# Side-chain recognition between a minibinder and a HAD-like protein

The target was a HAD-like protein from Cunninghamellaceae, possibly a single domain of it.

Target sequence: MLDLADIKLVASDLDGTLVTGGYNEAALSERSIGVLKALEKQGVQIVLASGRPPRAMVPVLDLVDLDHPIALCCNGAIVLDHKEKNIKRSFAIEPEHVIKIVSEVKRELGDSVCFGVESGMRFRCEPGYARFRGADNMNHPYDTVASLEEFADEPVEKIVILHTSWHAATLHGHLDQHVFNDASWKDVLHNTYSNPFFIEISATGVSKGATLAQIAQDMSVPREQIIAFGDMPNDIQMLQFAGIGVAMENAEDQVKQAAVHIADTNVNHGVAQILEDMLAQKNKDRLN

Starting binder sequence: MSEQDEVIVLSYFKFLKLKEEGADEKAFEKAAEEMIKELRKKVPKYNSKKGLKKAKKIAEIVKKGVDEGKGIFTVYSEVMKEVNS

Folding the sequences together gives this model.
């Protein structure tokens, strides 16, 4: 049984954790929204941390309708201003590193890989990548680039790499073993994934956990007063940073190994179950 | 990565390739049958009468979604709604 009475900050992933629908959907239950609001009213800071870009985070923020949430986008590379819906902070990949990453991965894997990048509010991609977005992406416009070098023309917070024959875990492992393990890649990038389709590259030292640590320091909240929830490899640093890192039952094994507790599945509202227990513990402490 | 996720993702890529090559309906139906076989081979819950019906519906969601021009996230989301129903 977790001791939750002294928690002052709740950090949660969205897809596969709080969200019960598919990727890029804003499907949170009234149960989950209700407990998040109740904890916020008791002075608990709510942090929503996702691989999603700002444009995909806004509908979730509108749905939960919290007073003072903190939103981390692009795996912590962007801090979104909830009220103004603009970028408060960002951590871009060095332009020379953007070029190095896309050119060297292209050399290794050729026409089997496609690239896209998140540049603040805009997605930019190769023409070949656009085929995976489908007609249903009409509400999420994108620009195409004429060459890989054009990606560096604007700041890049996240690179998306899709292999047309491999799921994300395979691509992730292949690149780590055969490309990124060389010493020339030290301090260049952070390689992760949050979905089965593609991998996600951030600047070195950038993760949900690293940005959460900055937020916690700014608020003078020690890590032992932080609980975090996640299900995919991009959540590992956040779970390890939090005093109580919680992996979802539907999480990958490596994510569960990074956690101190396992919650029920996202579809069974595992986050809400633990947060309801937290609320009950805080109420019991006030009476004693 | 679950074996179910692997089958879904790789099957989406196969259907998309078939569409881009202008393949006929027979090729799409064969790919759907192969997807059902892979689901049943790798994921035990699809080996009951109810499980087979669900696997067929999953394969139809992927096939139809690609044919209608739906992106990979949308197709996966629709599959997971069926998986979790």
């Amino acid at each position: 049984m977790l001791d939750l009475a002294d928690i002052k900050l709740v950090a949660s992933d969205l897809d596969g954790t709080l969200v019960t629908g598919g990727y890029n959907e804003a499907a949170l239950s009234e149960r989950s929204i209700g407990v998040l609001k109740a904890l916020e009213k008791q002075g608990v800071q709510i942090v929503l941390a996702s691989g999603r870009p700002p444009r995909a985070m806004v509908p979730v923020l509108d749905l939960v309708d919290l007073d003072h949430p903190i939103a981390l986008c692009c795996n912590g590379a962007i801090v979104l201003d909830h009220k103004e819906k603009n970028i408060k902070r960002s951590f871009a990949i060095e332009p020379e590193h953007v070029i190095k990453i896309v050119s060297e991965v292209k050399r290794e894997l050729g026409d089997s890989v496609c690239f896209g990048v998140e540049s603040g509010m805009r997605f930019r991609c190769e023409p070949g990548y656009a085929r995976f977005r489908g007609a249903d992406n009409m509400n999420h416009p994108y620009d195409t680039v004429a060459s890989l070098e054009e990606f560096a023309d604007e700041p890049v917070e996240k690179i998306v790499i899709l292999h047309t024959s491999w799921h994300a875990a395979t691509l992730h492992g292949h690149l780590d073993q055969h490309v990124f393990n060389d010493a020339s890649w030290k301090d260049v990038l952070h390689n992760t994934y949050s979905n089965p389709f593609f991998i996600e590259i951030s600047a070195t030292g950038v993760s949900k956990g690293a940005t959460l640590a900055q937020i916690a320091q700014d608020m003078s909240v020690p890590r032992e007063q932080i609980i975090a929830f996640g299900d995919m490899p991009n959540d590992i640093q956040m779970l390890q940073f939090a005093g109580i890192g919680v992996a979802m039952e539907n999480a990958e094994d490596q994510v569960k190994q990074a956690a101190v507790h396992i919650a029920d599945t996202n579809v069974n509202h595992g986050v809400a179950q633990i947060l309801e227990d937290m609320l009950a513990q805080k109420n019991k402490d006030r009476l004693n | 990565m679950s074996e179910q996720d692997e089958v879904i993702v790789l099957s989406y890529f196969k259907f998309l390739k078939l569409k881009e090559e202008g393949a006929d309906e027979k090729a799409f139906e064969k790919a759907a049958e192969e997807m059902i076989k892979e689901l049943r081979k790798k994921v035990p819950k699809y080996n009951s009468k109810k499980g087979l019906k669900k696997a067929k519906k999953i394969a139809e969601i992927v096939k139809k979604g690609v044919d209608e021009g739906k992106g990979i996230f949308t197709v996966y989301s629709e599959v997971m709604k069926e998986v979790n129903s």

All structures described here, and every gain, loss or neutral effect, were computational estimates rather than measurements.

1. With Phe13→Met and Thr74→Ser, the binder was predicted to grip the target about as well as the starting sequence. In binder helix 1, Phe13 had rested against the target's Phe132, Leu162, Thr164 and Ser165; methionine kept only Thr164 and Ser165. In helix 4, serine gave up the hydrogen bond from Thr74 to target Asp136. The contacts did not explain why these losses cost so little. The starting design remained the parent sequence.

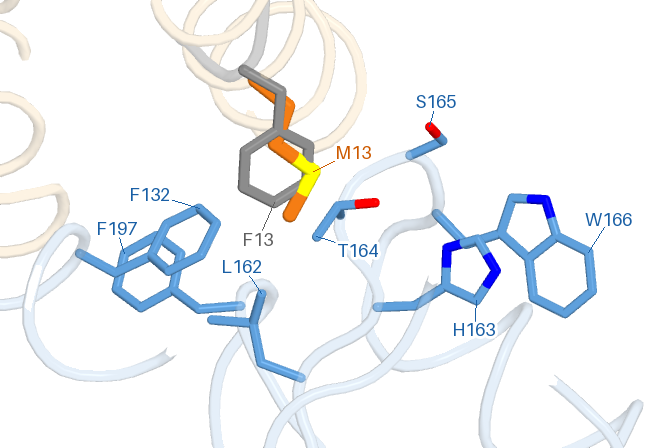
Binder Phe13→Met beside target Phe132, Leu162, Thr164 and Ser165, with the old side chain gray, the new one orange and target residues blue. Each close-up shows one of several predicted models, with close polar atoms joined by dashes; some don't hold up in repeat predictions, and the text doesn't count them.

2. In the presence of Phe13→Ile, modelled binding appeared diminished. Isoleucine still met the target's Phe132, Thr164 and Ser165 but missed Leu162, and binder Ile72 lost its backbone hydrogen bond to target Phe132. A shorter, branched side chain probably fitted this surface less well than a flat ring. The replacement was dropped.

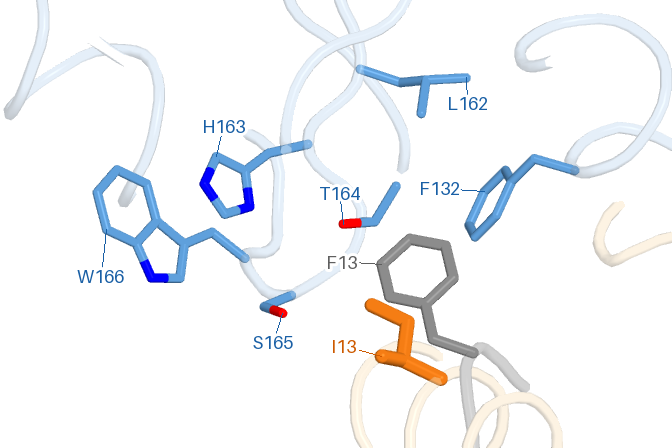
Binder Phe13→Ile among target Phe132, Leu162, Thr164 and Ser165.

3. As a result of Phe13→Arg and Gly71→Asp, predicted affinity was lost. Arginine touched target Leu162 and hydrogen-bonded to the backbone of His163, Trp166 and Phe197, but gave up the ring's other packing. In the binder loop before helix 4, Asp71 formed a salt bridge with target Arg133, while the original hydrogen bonds to target Phe132, Ala135 and Asp136 disappeared. The new polar contacts apparently did not repay what they displaced, and the parent sequence stood.

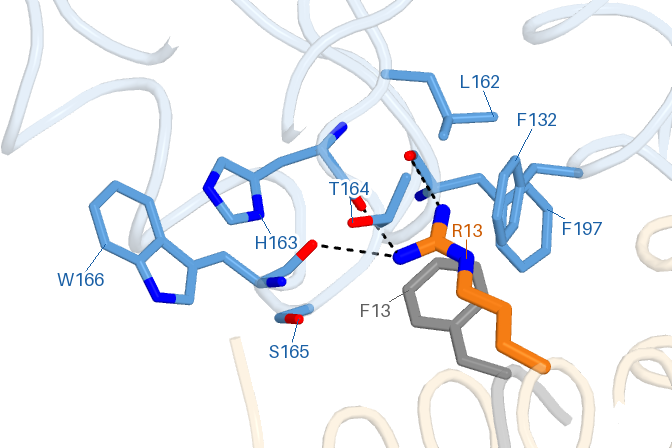
Binder Phe13→Arg with target Leu162, His163, Trp166 and Phe197.

4. For the candidate carrying Met1→Tyr and Tyr76→Gln, computed affinity increased. At the binder's N-terminus, tyrosine kept methionine's contacts with target His167, Ala169 and Glu252, though not Pro196. In helix 4, Gln76 also left Pro196 while staying against target Tyr23 and Phe197. Elsewhere, binder Tyr12 and Phe13 reached Phe197 as binder Phe73 left it, and Ile72 settled against target Phe132. This repacking may have helped, but neither replacement could be credited alone. The candidate became the parent sequence.

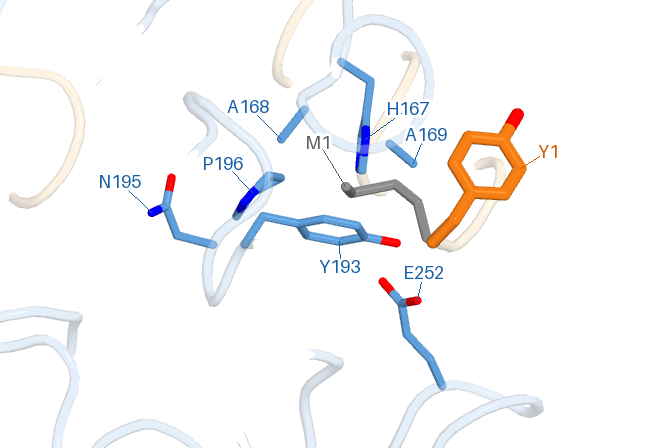
Binder Met1→Tyr near target His167, Ala169, Pro196 and Glu252.

5. With Ile72→Asp, the binder was expected to grip the target better. Isoleucine, early in helix 4, had lain against the target's Phe132, Phe197 and Phe198 and shared a backbone hydrogen bond with Phe132. Aspartate kept Phe197 and formed a salt bridge with target Arg133. Binder Tyr12 and Lys17 also gained hydrogen bonds to the target backbone, at Phe132 and Thr164 respectively. Pairing a charge at the edge of an aromatic patch seemed worth more than the packing surrendered. Asp72 was carried forward.

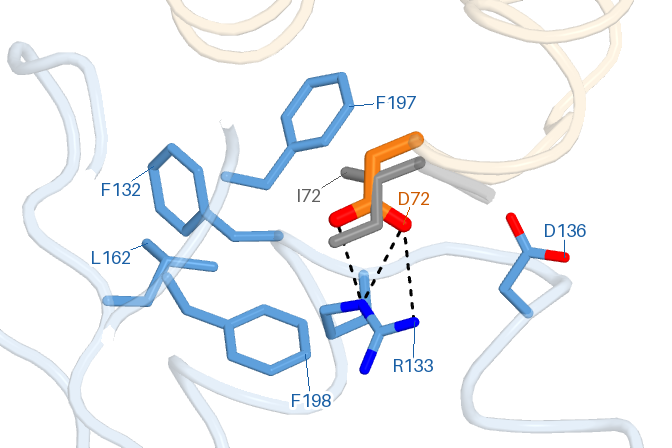
Binder Ile72→Asp beside target Phe132, Arg133, Phe197 and Phe198.

6. In the presence of Val9→Asn and Asp72→Trp, predicted binding appeared greatly diminished. No reliable bound arrangement emerged, so the new contacts were unknown. Val9, in helix 1, had nestled against the target's His167, Pro196 and Phe197, where a polar amide might be costly to bury. Tryptophan added bulk and could not replace the salt bridge to target Arg133. Either change could have been responsible, and neither was kept.

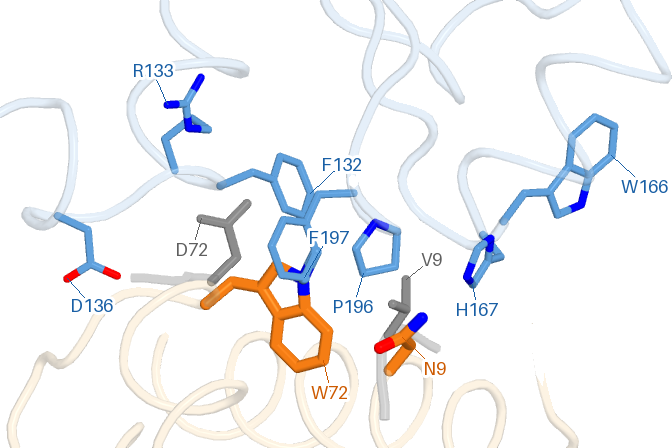
Binder Val9→Asn and Asp72→Trp with target Arg133, His167, Pro196 and Phe197.

7. As a result of Phe73→Leu and Thr74→Tyr, the binder lost computed affinity. From helix 4, Phe73 had spanned the target's Tyr23, Asn24, Arg133, Asn195, Phe197 and Phe198; leucine reached only Tyr23, Asn195 and Phe198. Tyr74 merely grazed target Glu25 and Asp136, without threonine's hydrogen bond, and binder Lys17 let go of target Thr164. Reduced coverage at position 73 was a plausible cause, though not an isolated one. The parent sequence was retained.

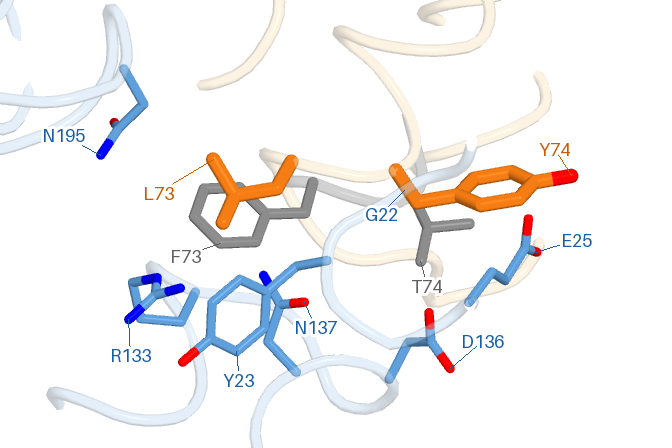
Binder Phe73→Leu and Thr74→Tyr near target Tyr23, Arg133, Asp136 and Asn195.

8. The predicted affinity of the candidate with Gly69→Tyr and Gly71→His decreased. Both loop glycines had only brushed the target, and Tyr69 did little more. His71 hydrogen-bonded to target Arg133 and Gly134, but the bonds from binder Tyr12 to target Phe132 and from binder Thr74 to target Asp136 were lost. Glycine may have allowed a close approach or backbone shape that larger residues disturbed. Both glycines stayed.

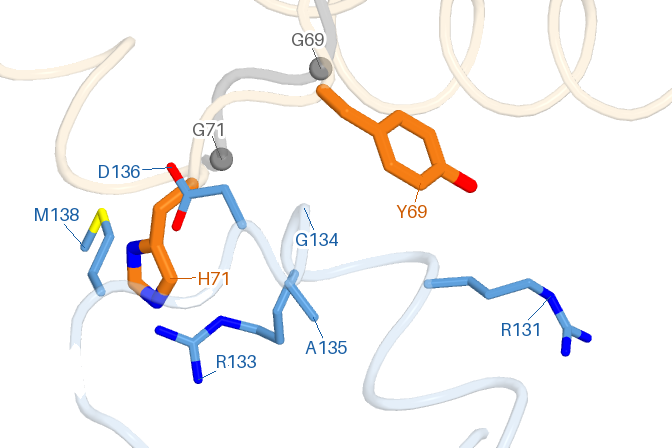
Binder Gly69→Tyr and Gly71→His alongside target Arg133, Gly134, Ala135 and Asp136.

9. With Tyr1→Met and Tyr12→Phe, the modelled binder gripped the target worse. Methionine kept the terminal contacts and added target Tyr193 and Pro196. In helix 1, Phe12 still leaned on target Phe197 but lacked the hydroxyl that had bonded to the backbone of Phe132. That loss offered one explanation; a preference for tyrosine at position 1, compatible with candidate 4, offered another. The parent sequence kept both tyrosines.

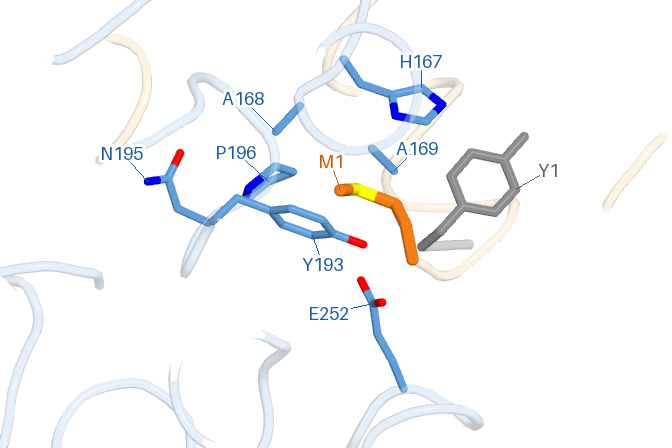
Binder Tyr1→Met near target His167, Ala169, Tyr193 and Pro196.

10. In the presence of Glu3→Lys and Gln76→Tyr, computed binding appeared enhanced. Position 3, in helix 1, made no lasting target contact with either side chain. The restored Tyr76 regained target Pro196 while holding Tyr23 and Phe197, although the binder lost contacts with target Glu252 and Asn24 elsewhere. An aromatic ring plausibly suited this cluster of rings, but an indirect effect of the charge reversal could not be excluded. Both replacements entered the parent sequence.

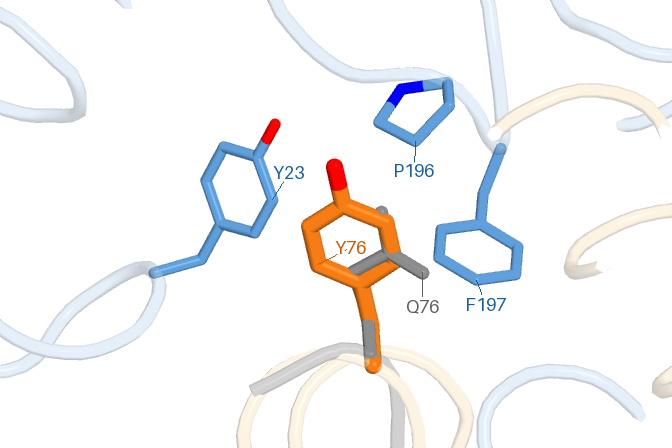
Binder Gln76→Tyr with target Tyr23, Pro196 and Phe197.

11. As a result of Tyr76→Glu, a great deal of predicted affinity was lost. Glutamate stayed against target Pro196 and Phe197 but no longer met Tyr23. Glutamine, similar in size but neutral, had kept that contact in an earlier parent sequence, so the penalty probably reflected a negative charge on a nonpolar surface as well as the missing ring. Tyr76 was retained.

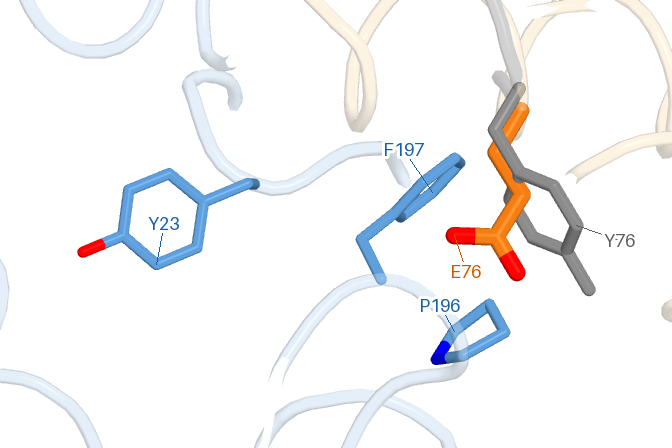
Binder Tyr76→Glu with target Tyr23, Pro196 and Phe197.

12. The Thr74→Lys candidate's computed affinity was roughly maintained. Threonine's hydrogen bond to target Asp136 gave way to a glancing contact, with no salt bridge despite the opposite charges. As in candidate 1, the bond seemed dispensable, perhaps because water could substitute for it. The parent sequence was unchanged.

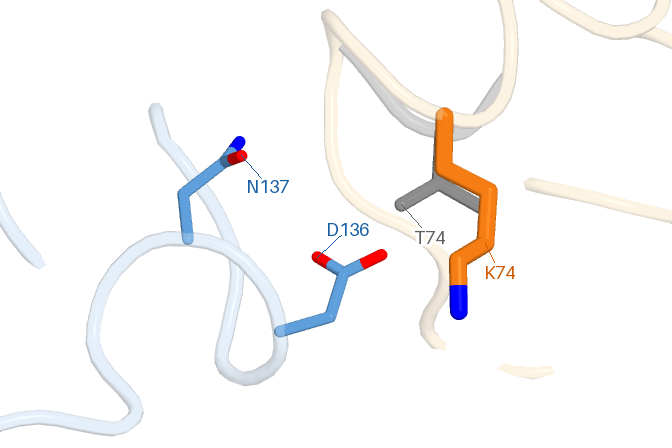
Binder Thr74→Lys beside target Asp136 and Asn137.

13. With Glu6→Tyr and Phe73→Met, the binder was predicted to hold the target less well. In helix 1, Tyr6 lay against target His167, which glutamate had only skimmed. Met73 picked up target Pro196 but lost Arg133 and Phe198. Binder Leu10 also parted from target Trp166, and binder Phe13 from target Phe132 and Leu162. The pair seemed to unsettle packing along both helices, and neither replacement was adopted.

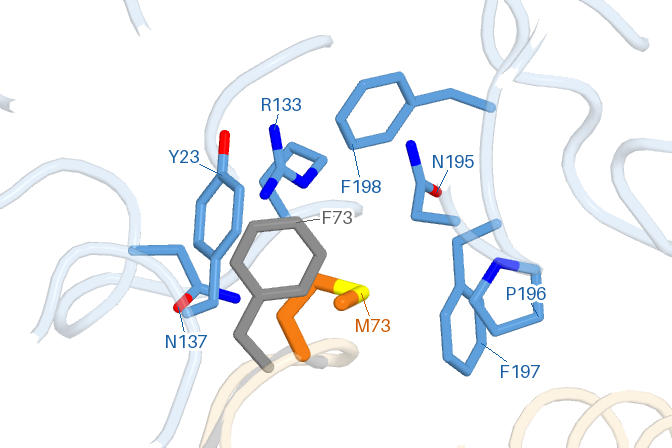
Binder Phe73→Met among target Tyr23, Arg133, Pro196, Phe197 and Phe198.

14. In the presence of Phe73→Thr, modelled binding appeared sharply diminished. Threonine retained only target Tyr23, abandoning Arg133, Asn195, Phe197 and Phe198. Binder helix 1 also lost contacts, through Leu10, Phe13 and Lys17. This single replacement suggested that the large ring anchored the wider interface in a way a small polar side chain could not. Phe73 was kept.

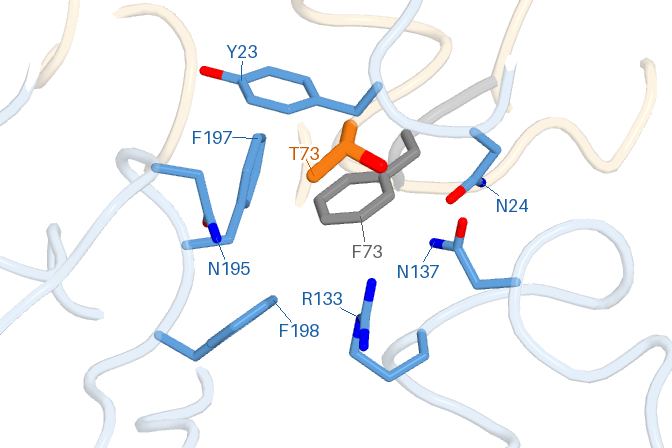
Binder Phe73→Thr among target Tyr23, Arg133, Asn195, Phe197 and Phe198.

The best design overall was candidate 10, predicted to bind far better than the start. It carried Met1→Tyr, Glu3→Lys and Ile72→Asp, with position 76 returned to tyrosine, and its interface was modelled with confidence.

Final binder sequence: YSKQDEVIVLSYFKFLKLKEEGADEKAFEKAAEEMIKELRKKVPKYNSKKGLKKAKKIAEIVKKGVDEGKGDFTVYSEVMKEVNS

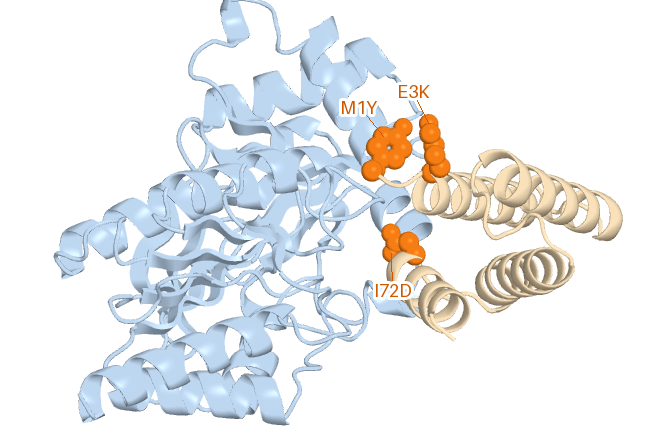
The whole final complex, with the target pale blue, the binder pale orange and side chains that differ from the start as orange spheres.

Against this target, the predictions favored an aromatic core edged with polar partners. On binder helix 4, that meant phenylalanine at 73 and tyrosine at 76, covering target Tyr23 and the loop around Phe197, and aspartate at 72 to pair with target Arg133. On helix 1, they favored phenylalanine at 13 against target Phe132 and Leu162, although methionine appeared tolerable. Support for binder Tyr1, Lys3, Val9, Tyr12 and the glycines at 69 and 71 came only from paired replacements, while position 74 accepted serine or lysine.

The predictions weighed most heavily against threonine at 73, glutamate at 76, and asparagine at 9 combined with tryptophan at 72. They also disfavored isoleucine at 13 and the candidates that enlarged the loop glycines or traded established packing for new hydrogen bonds.